Q: The target is pyridoxamine 5'-phosphate oxidase, with this sequence: MPVKDFVNALARASEIRLTVIGRKSRRRISVPVWFALEDDTLYSLPVNGSDTQWYRNVLKNPSIEVRAGRHRVSVKAKPVTDRRKVRKVIELFRESYGASDVKRYYTKFDVAVAVPLSRARAVAARRRAGATGA

The starting minibinder is: MKSLFEEAREAQRRREAALREALRKSGKAKEIEAEAKKLALQQGSIQPLETAMTIKNKLIEQLMKQ

The two are predicted to dock like this:
């Protein structure tokens, strides 16, 4: 099934939420992030680069969930460490959010994370009955 | 012919540019940025910078409704 509804939701979103597995706690951790799009791939920049906790969690477990609006997809994220590619992602962020805000909020620019949306699977958003992890 | 992904990219860029322009026109950029940071810290977020970015956009959207 194509992730068409998720991609349409990205058109209306200023940020998305990533859900990663905590590398120590083994719990799901949800964090808001900015994103940029190029071709069929979504990119996110960790605000503290490779020191960012959710980035380090992705290194351990690259299977993540991404939410835009009410739509969710499951995908294997890909760390980006190639210097030229990271610089290109930074430029995509500067184009979308403005150079001033990128400079204001990001402290380190050594890595990015690629989320290939052509490989993503839509995830049902239905609330589970009898939730026990609250 | 534009792809679904390229349409989403262009829409995102247009929306973010509109938010920046609204903030600039308001003359309240420093106030809104400070309030967003304050609220992010009050929420006890483990990711306070990302949380502040989200709150900032919400504050700008509220400003645009006035």

A: Every structure and every effect on binding described here comes from computation, not from experiment.

Q: The first mutant combines R9E and R15I in helix 1. Binder Arg9 forms a salt bridge with target Glu95 and a hydrogen bond to the Leu37 backbone, while binder Arg15 bonds to the target backbone at Ala11 and Ala13. Would the pair be expected to raise or lower binding?

A: Lower it sharply, most likely, so the start remains the working design. No reliable bound structure emerges. Losing the arginines' bonds and placing an acid near target Glu95 could both hurt, but their effects can't be separated.

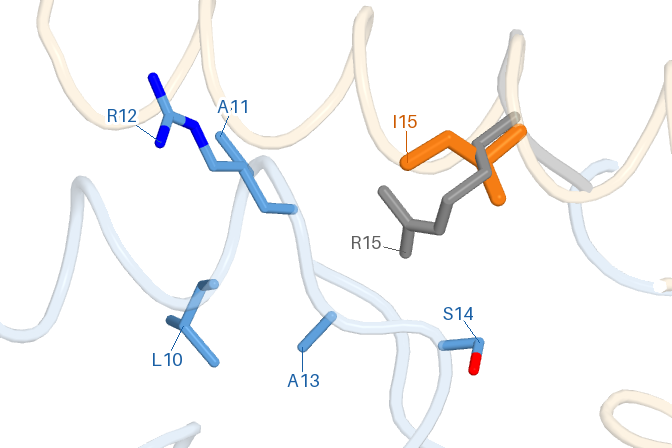
R15I beside target Ala11, Arg12 and Ala13, with the old side chain gray, the new one orange and target residues blue. Only one of the repeated predictions is pictured each time, with dashes for its possible hydrogen bonds; the text goes by what most predictions agree on, which may be fewer bonds.

Q: Binder Arg20, in helix 1, hydrogen-bonds to the backbone of target Ser96 and Tyr97 and rests against Gly98. Does R20N strengthen the binder's hold?

A: No, predicted binding gets weaker. Asparagine only grazes target Tyr97, Gly98 and Asp101, and is probably too short to bond with the backbone that arginine reaches.

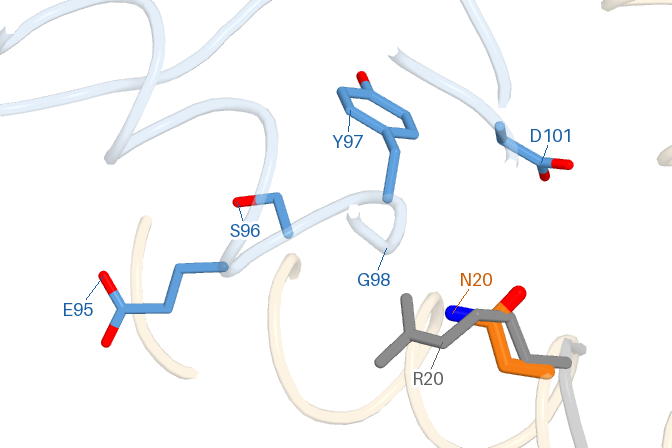
R20N near target Ser96, Tyr97 and Gly98.

Q: Binder Phe5, in helix 1, lies against target Val7, Asp39, Asp40 and Leu117. Binder Glu50, in helix 3, touches target Pro32 and Val47. Should I prioritize F5N with E50I?

A: No, deprioritize it; predicted binding falls steeply. The mutant can't be placed on the target with confidence. Removing the aromatic ring plausibly costs packing, though either change could be responsible.

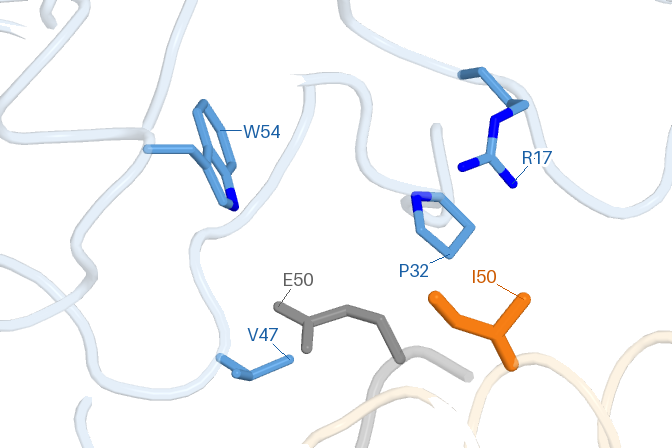
E50I near target Pro32 and Val47, with the mutant laid onto the earlier design's pose.

Q: Gln47, in a binder loop, touches target Val31. What happens to binding if we go with Q47H?

A: It is predicted to improve, and Q47H enters the working design. Histidine still meets target Val31, while binder Glu50 gains contact with that valine and binder Met53 with target Tyr106. The ring may help seat the neighboring helix 3.

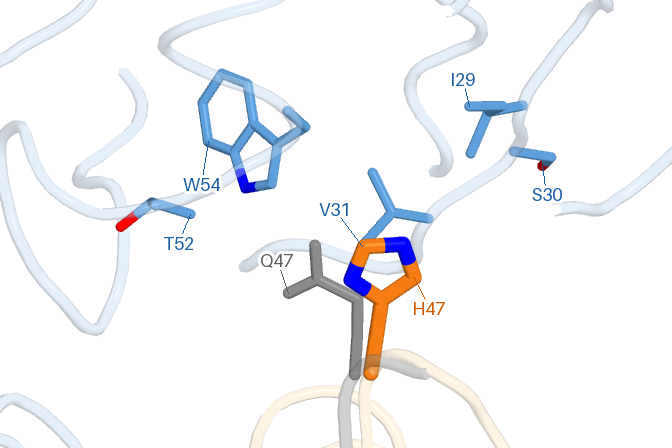
Q47H among target Ile29, Val31 and Trp54.

Q: Binder Glu16, in helix 1, sits against target Ser96 and Tyr97. What is the expected affinity change for E16M?

A: None to speak of, so the glutamate stays. Methionine touches target Ser14 and Tyr97, suggesting that a long neutral side chain can stand in for the acid here.

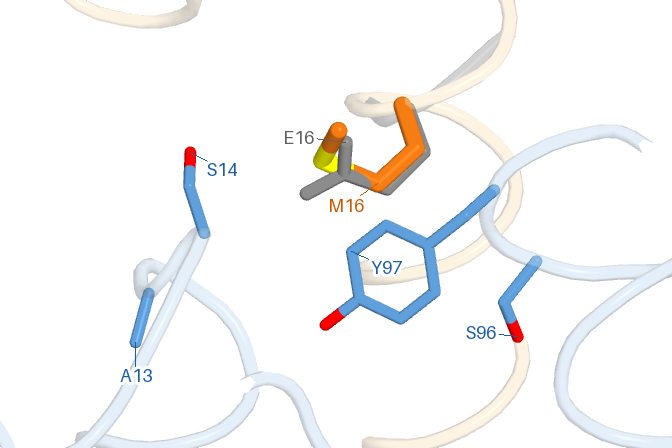
E16M beside target Ser14, Ser96 and Tyr97.

Q: Binder Phe5 contacts target Val7, Asp39, Asp40 and Leu117, and binder Leu49, in helix 3, contacts target Val47. Where does F5Y with L49I land relative to the working design?

A: Far above it in predicted binding, and both changes are carried forward. Tyrosine keeps the same neighbors, while isoleucine adds target Tyr105. Binder Arg9 gains a bond to the target's Leu92 backbone, and binder Arg15 shifts its bonds to target Arg12 and Ser14. A hydroxyl may suit the aspartates around the ring, and isoleucine's branching may fit better, but neither change can be credited alone.

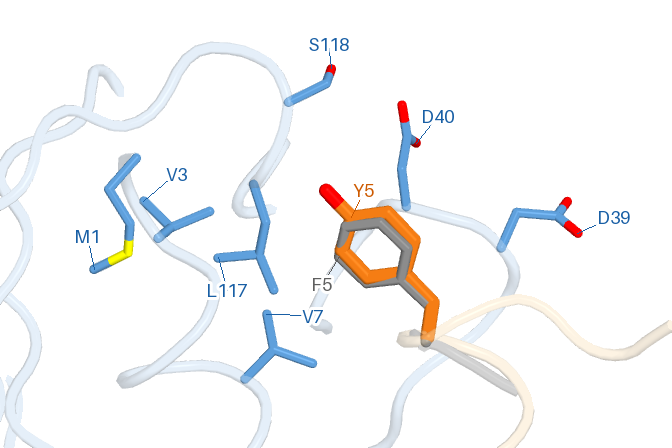
F5Y among target Val7, Asp39, Asp40 and Leu117.

Q: Binder Arg9 now touches target Leu37 and Leu92, bonds to Ser96 and the Leu92 backbone, and pairs with Glu95. Would R9F be expected to raise or lower binding?

A: Neither; it would likely leave binding unchanged, and it isn't adopted. Phenylalanine settles against target Ala36, Leu37, Leu92 and Ser96. Hydrophobic packing on the leucines may repay the lost polar bonds.

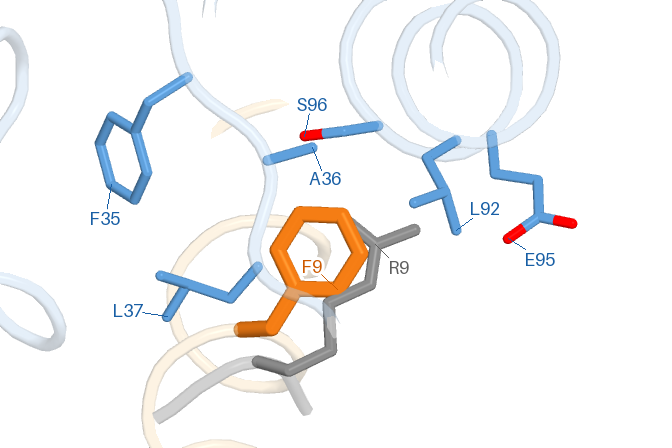
R9F among target Leu37, Leu92, Glu95 and Ser96.

Q: Binder Glu50 lies along target Val31, Pro32 and Val47. Does E50W strengthen the hold on the target?

A: No, modelled binding gets much weaker. Tryptophan reaches target Pro32, Val33, Trp34 and Val47, but binder Glu33 loses its packing against target Arg104 and Tyr105 and its bond to that tyrosine. The bulky ring may gain its contacts by displacing another part of the interface.

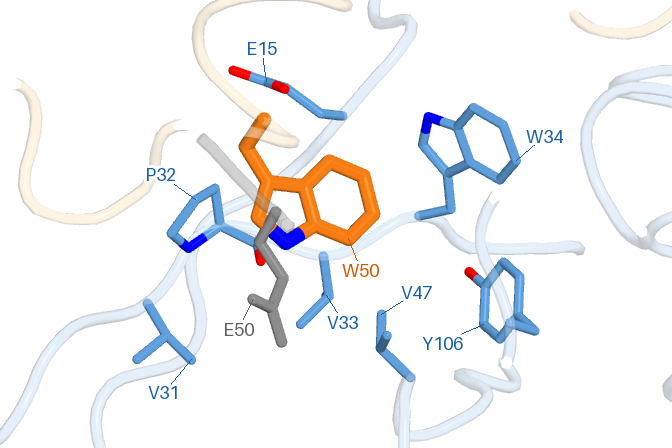
E50W beside target Pro32, Val33, Trp34 and Val47.

Q: Binder Lys56, in helix 3, pairs with target Asp101 and bonds to Tyr105, close to the target's positive Arg104. Should I prioritize K56R?

A: No particular reason; predicted binding is about the same, so lysine stays. Arginine keeps both the salt bridge and the like-charged neighbor but loses the bond to target Tyr105. Preserving the charge may be enough here.

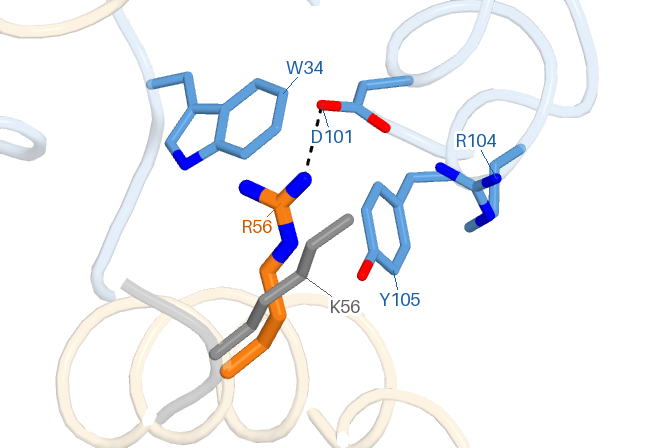
K56R near target Asp101, Arg104 and Tyr105.

Q: Binder Ala8, in helix 1, rests on target Ala11. What happens to binding with A8W?

A: It is predicted to get far weaker. Tryptophan spreads over target Ala11, Phe35, Ala36, Leu37 and Ser96 and bonds to the Ala13 backbone. However, binder Leu4 loses target Lys4, and binder Arg9 loses target Leu37 and its bond to Leu92. Alanine probably lets the helix lie close, where a large ring acts as a wedge.

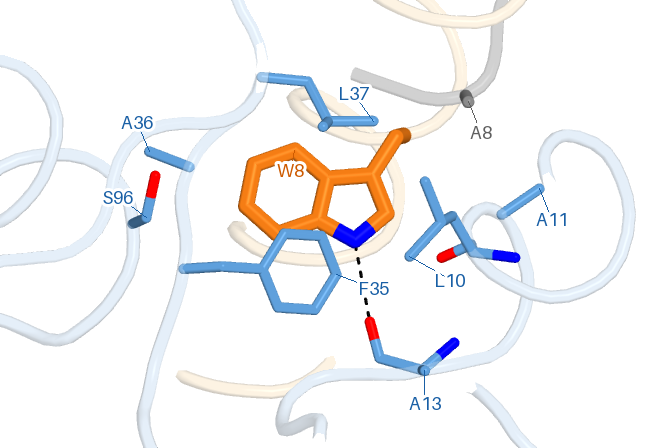
A8W among target Ala11, Ala13, Phe35 and Leu37.

Q: Binder Tyr5 meets target Val7, Asp39, Asp40 and Leu117, and binder Ile49 meets target Val47 and Tyr105. What is the expected affinity change for Y5R with I49V?

A: A decrease. Arginine keeps target Val7 and forms a salt bridge with Asp40, but gives up Asp39 and Leu117. Valine keeps isoleucine's partners with less bulk. The new charge pair seems not to offset reduced packing, which could arise at either position.

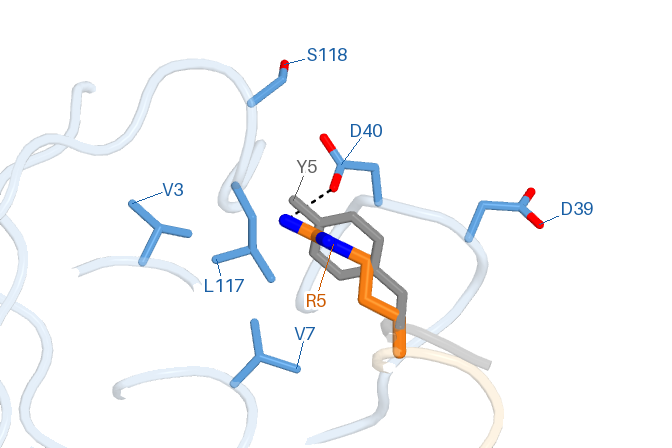
Y5R near target Val7, Asp40 and Leu117.

Q: Returning to binder Glu50, against target Val31, Pro32 and Val47, where does E50H land relative to the working design?

A: Below it, by prediction. Histidine trades target Val31 for Val33, while binder Met53 loses target Tyr106 and binder Asn57 loses target Ser14. As with tryptophan, a rigid ring may fit less comfortably than flexible glutamate.

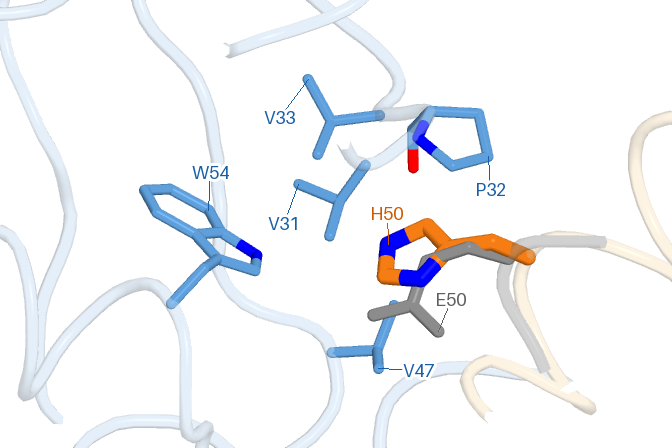
E50H beside target Val31, Pro32, Val33 and Val47.

Q: Binder Glu33, in helix 2, lies against target Arg104 and Tyr105, forming a salt bridge with the former and a hydrogen bond with the latter. Would E33P be expected to raise or lower binding?

A: Lower it greatly, most likely. Proline touches target Arg104 but makes neither bond. Binder His47 and Glu50 also lose target Val31, and binder Met53 loses target Tyr105. Proline lacks the backbone hydrogen that a helix uses, so distortion may explain these wider losses.

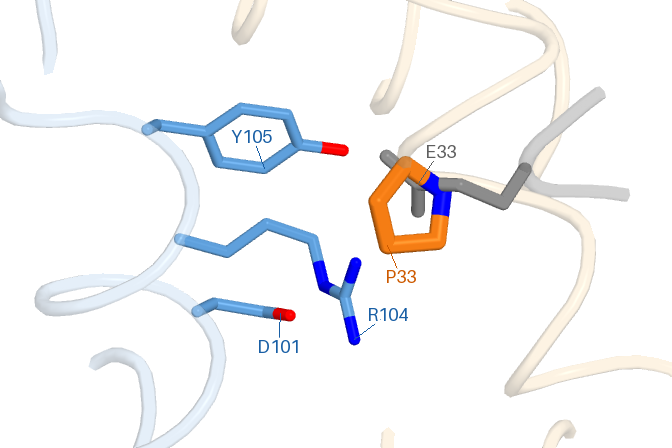
E33P near target Asp101, Arg104 and Tyr105.

Q: Binder Tyr5 sits among target Val7, Asp39, Asp40 and Leu117, while binder Arg15 bonds to target Ser14 and the Arg12 backbone. Does Y5F with R15K strengthen the hold?

A: No, computed binding gets weaker. Phenylalanine keeps the same neighbors, and lysine bonds to the target backbone at Arg12 and Ala13 but loses Ser14. The cost could come from losing tyrosine's hydroxyl, arginine's broad hydrogen-bonding tip, or both.

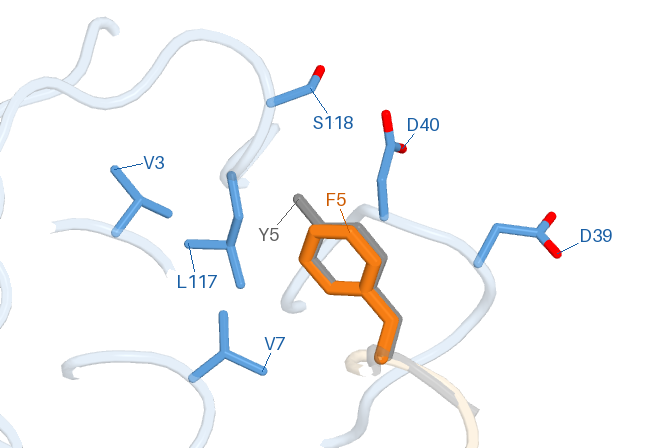
Y5F among target Val7, Asp39, Asp40 and Leu117.

Q: Binder Arg20 currently bonds to the backbone of target Ser96 and lies over Tyr97 and Gly98. Should I prioritize R20V?

A: No, deprioritize it; expected binding falls. Valine just brushes target Tyr97, and its side chain can't form hydrogen bonds. Together with R20N, this suggests that the position needs both reach and a hydrogen-bond donor.

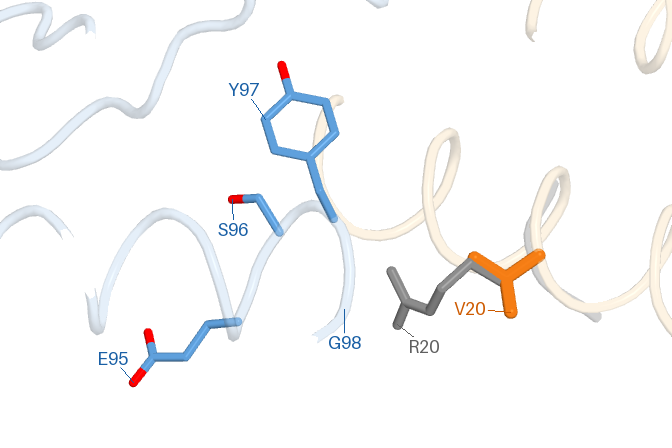
R20V near target Ser96, Tyr97 and Gly98.

Q: Binder Thr54, in helix 3, touches target Glu15. What happens to binding if we go with T54S?

A: It improves in the prediction, and T54S joins the working design. Serine hydrogen-bonds to target Glu15 and touches Pro32. Binder His47 gains packing and a backbone bond with target Trp54, and binder Arg20 bonds to the target's Tyr97 backbone, although binder Glu33 loses its salt bridge. Dropping threonine's methyl group may let the helix settle more snugly.

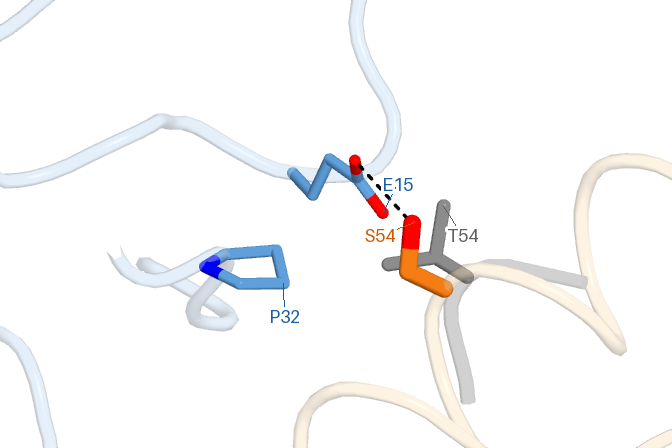
T54S beside target Glu15 and Pro32.

Q: Binder Arg20 now bonds to the target backbone at Ser96 and Tyr97. Binder Glu50 contacts target Val31, Pro32 and Val47 and hydrogen-bonds to Trp54. What is the expected affinity change for R20Q with E50K?

A: A large decrease. Glutamine finds no lasting contact with the target. Lysine bonds to the backbone of target Pro32 and touches Tyr105, but loses Val31, Val47 and Trp54. Each site gives up its original hydrogen bonds, so both changes may contribute.

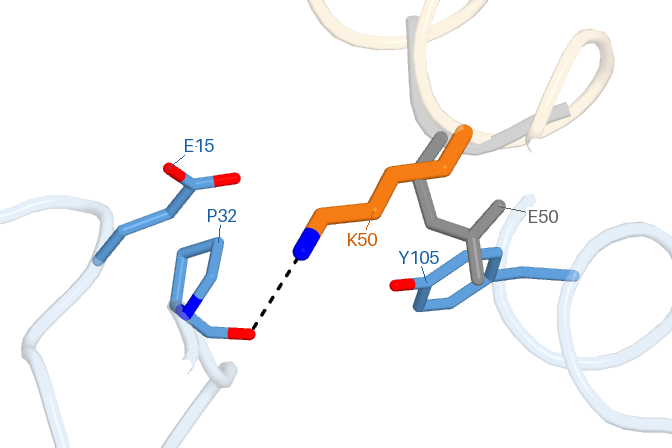
E50K near target Glu15, Pro32 and Tyr105, with the old binder laid onto the new pose.

Q: Binder Ser54 bonds to target Glu15 and touches Pro32, while binder Arg20 holds the target backbone at Ser96 and Tyr97. Where does R20Q with S54R land relative to the working design?

A: Far below it in predicted binding. Here glutamine keeps the backbone bonds, though not the packing. Binder Arg54 pairs with target Glu15 but comes close to the target's positive Arg17, and binder His47 loses its bond to target Trp54. Crowding and repulsion may outweigh the salt bridge, though R20Q could share the blame.

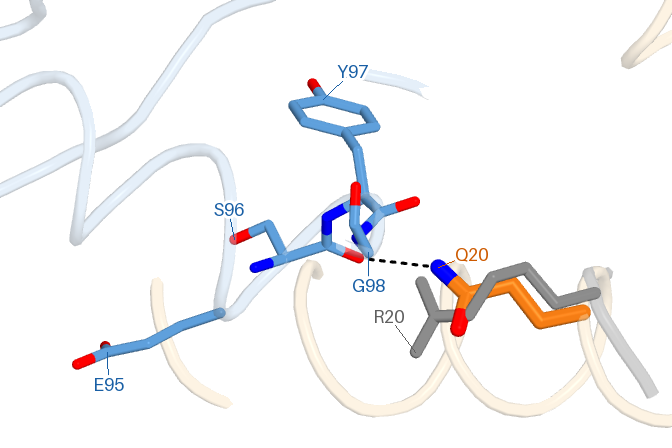
R20Q near target Ser96, Tyr97 and Gly98.

Q: Which design ranks best overall?

A: The one carrying F5Y, Q47H, L49I and T54S, which is predicted to bind far better than the start and has a confidently modelled interface. Its sequence is: MKSLYEEAREAQRRREAALREALRKSGKAKEIEAEAKKLALQQGSIHPIETAMSIKNKLIEQLMKQ

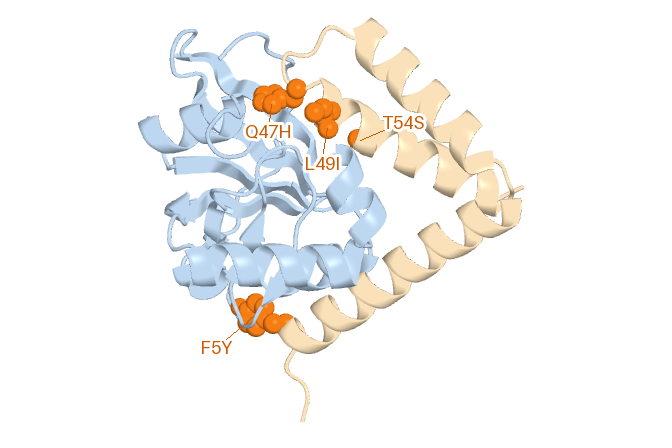
The whole final complex, with the target pale blue, the binder pale orange and the side chains that differ from the start as orange spheres.

Q: What does this target want from a binder?

A: Along binder helix 1, the predictions favor an aromatic ring at position 5, probably tyrosine, against target Val7, Asp39, Asp40 and Leu117, though that evidence comes only from paired changes. They favor a small residue at 8, facing target Ala11, and arginine at 20 to reach the target backbone at Ser96 and Tyr97. Binder Gln12 and Arg15 supply further hydrogen bonds, but neither is tested alone. Position 9 accepts arginine or phenylalanine, and 16 accepts glutamate or methionine.

Across the rest of the binder, they favor Glu33 against target Arg104 and Tyr105, and histidine at 47 by target Val31 and Trp54. Hydrophobic binder Ile49 and Met53 cover target Val47 and Tyr105. Glutamate is preferred at 50, by target Pro32, and serine at 54, by target Glu15, while either lysine or arginine at 56 can pair with target Asp101.

The predictions argue against proline at 33, short side chains at 20, and large rings at 8 or 50, where new local contacts come with losses elsewhere in the interface.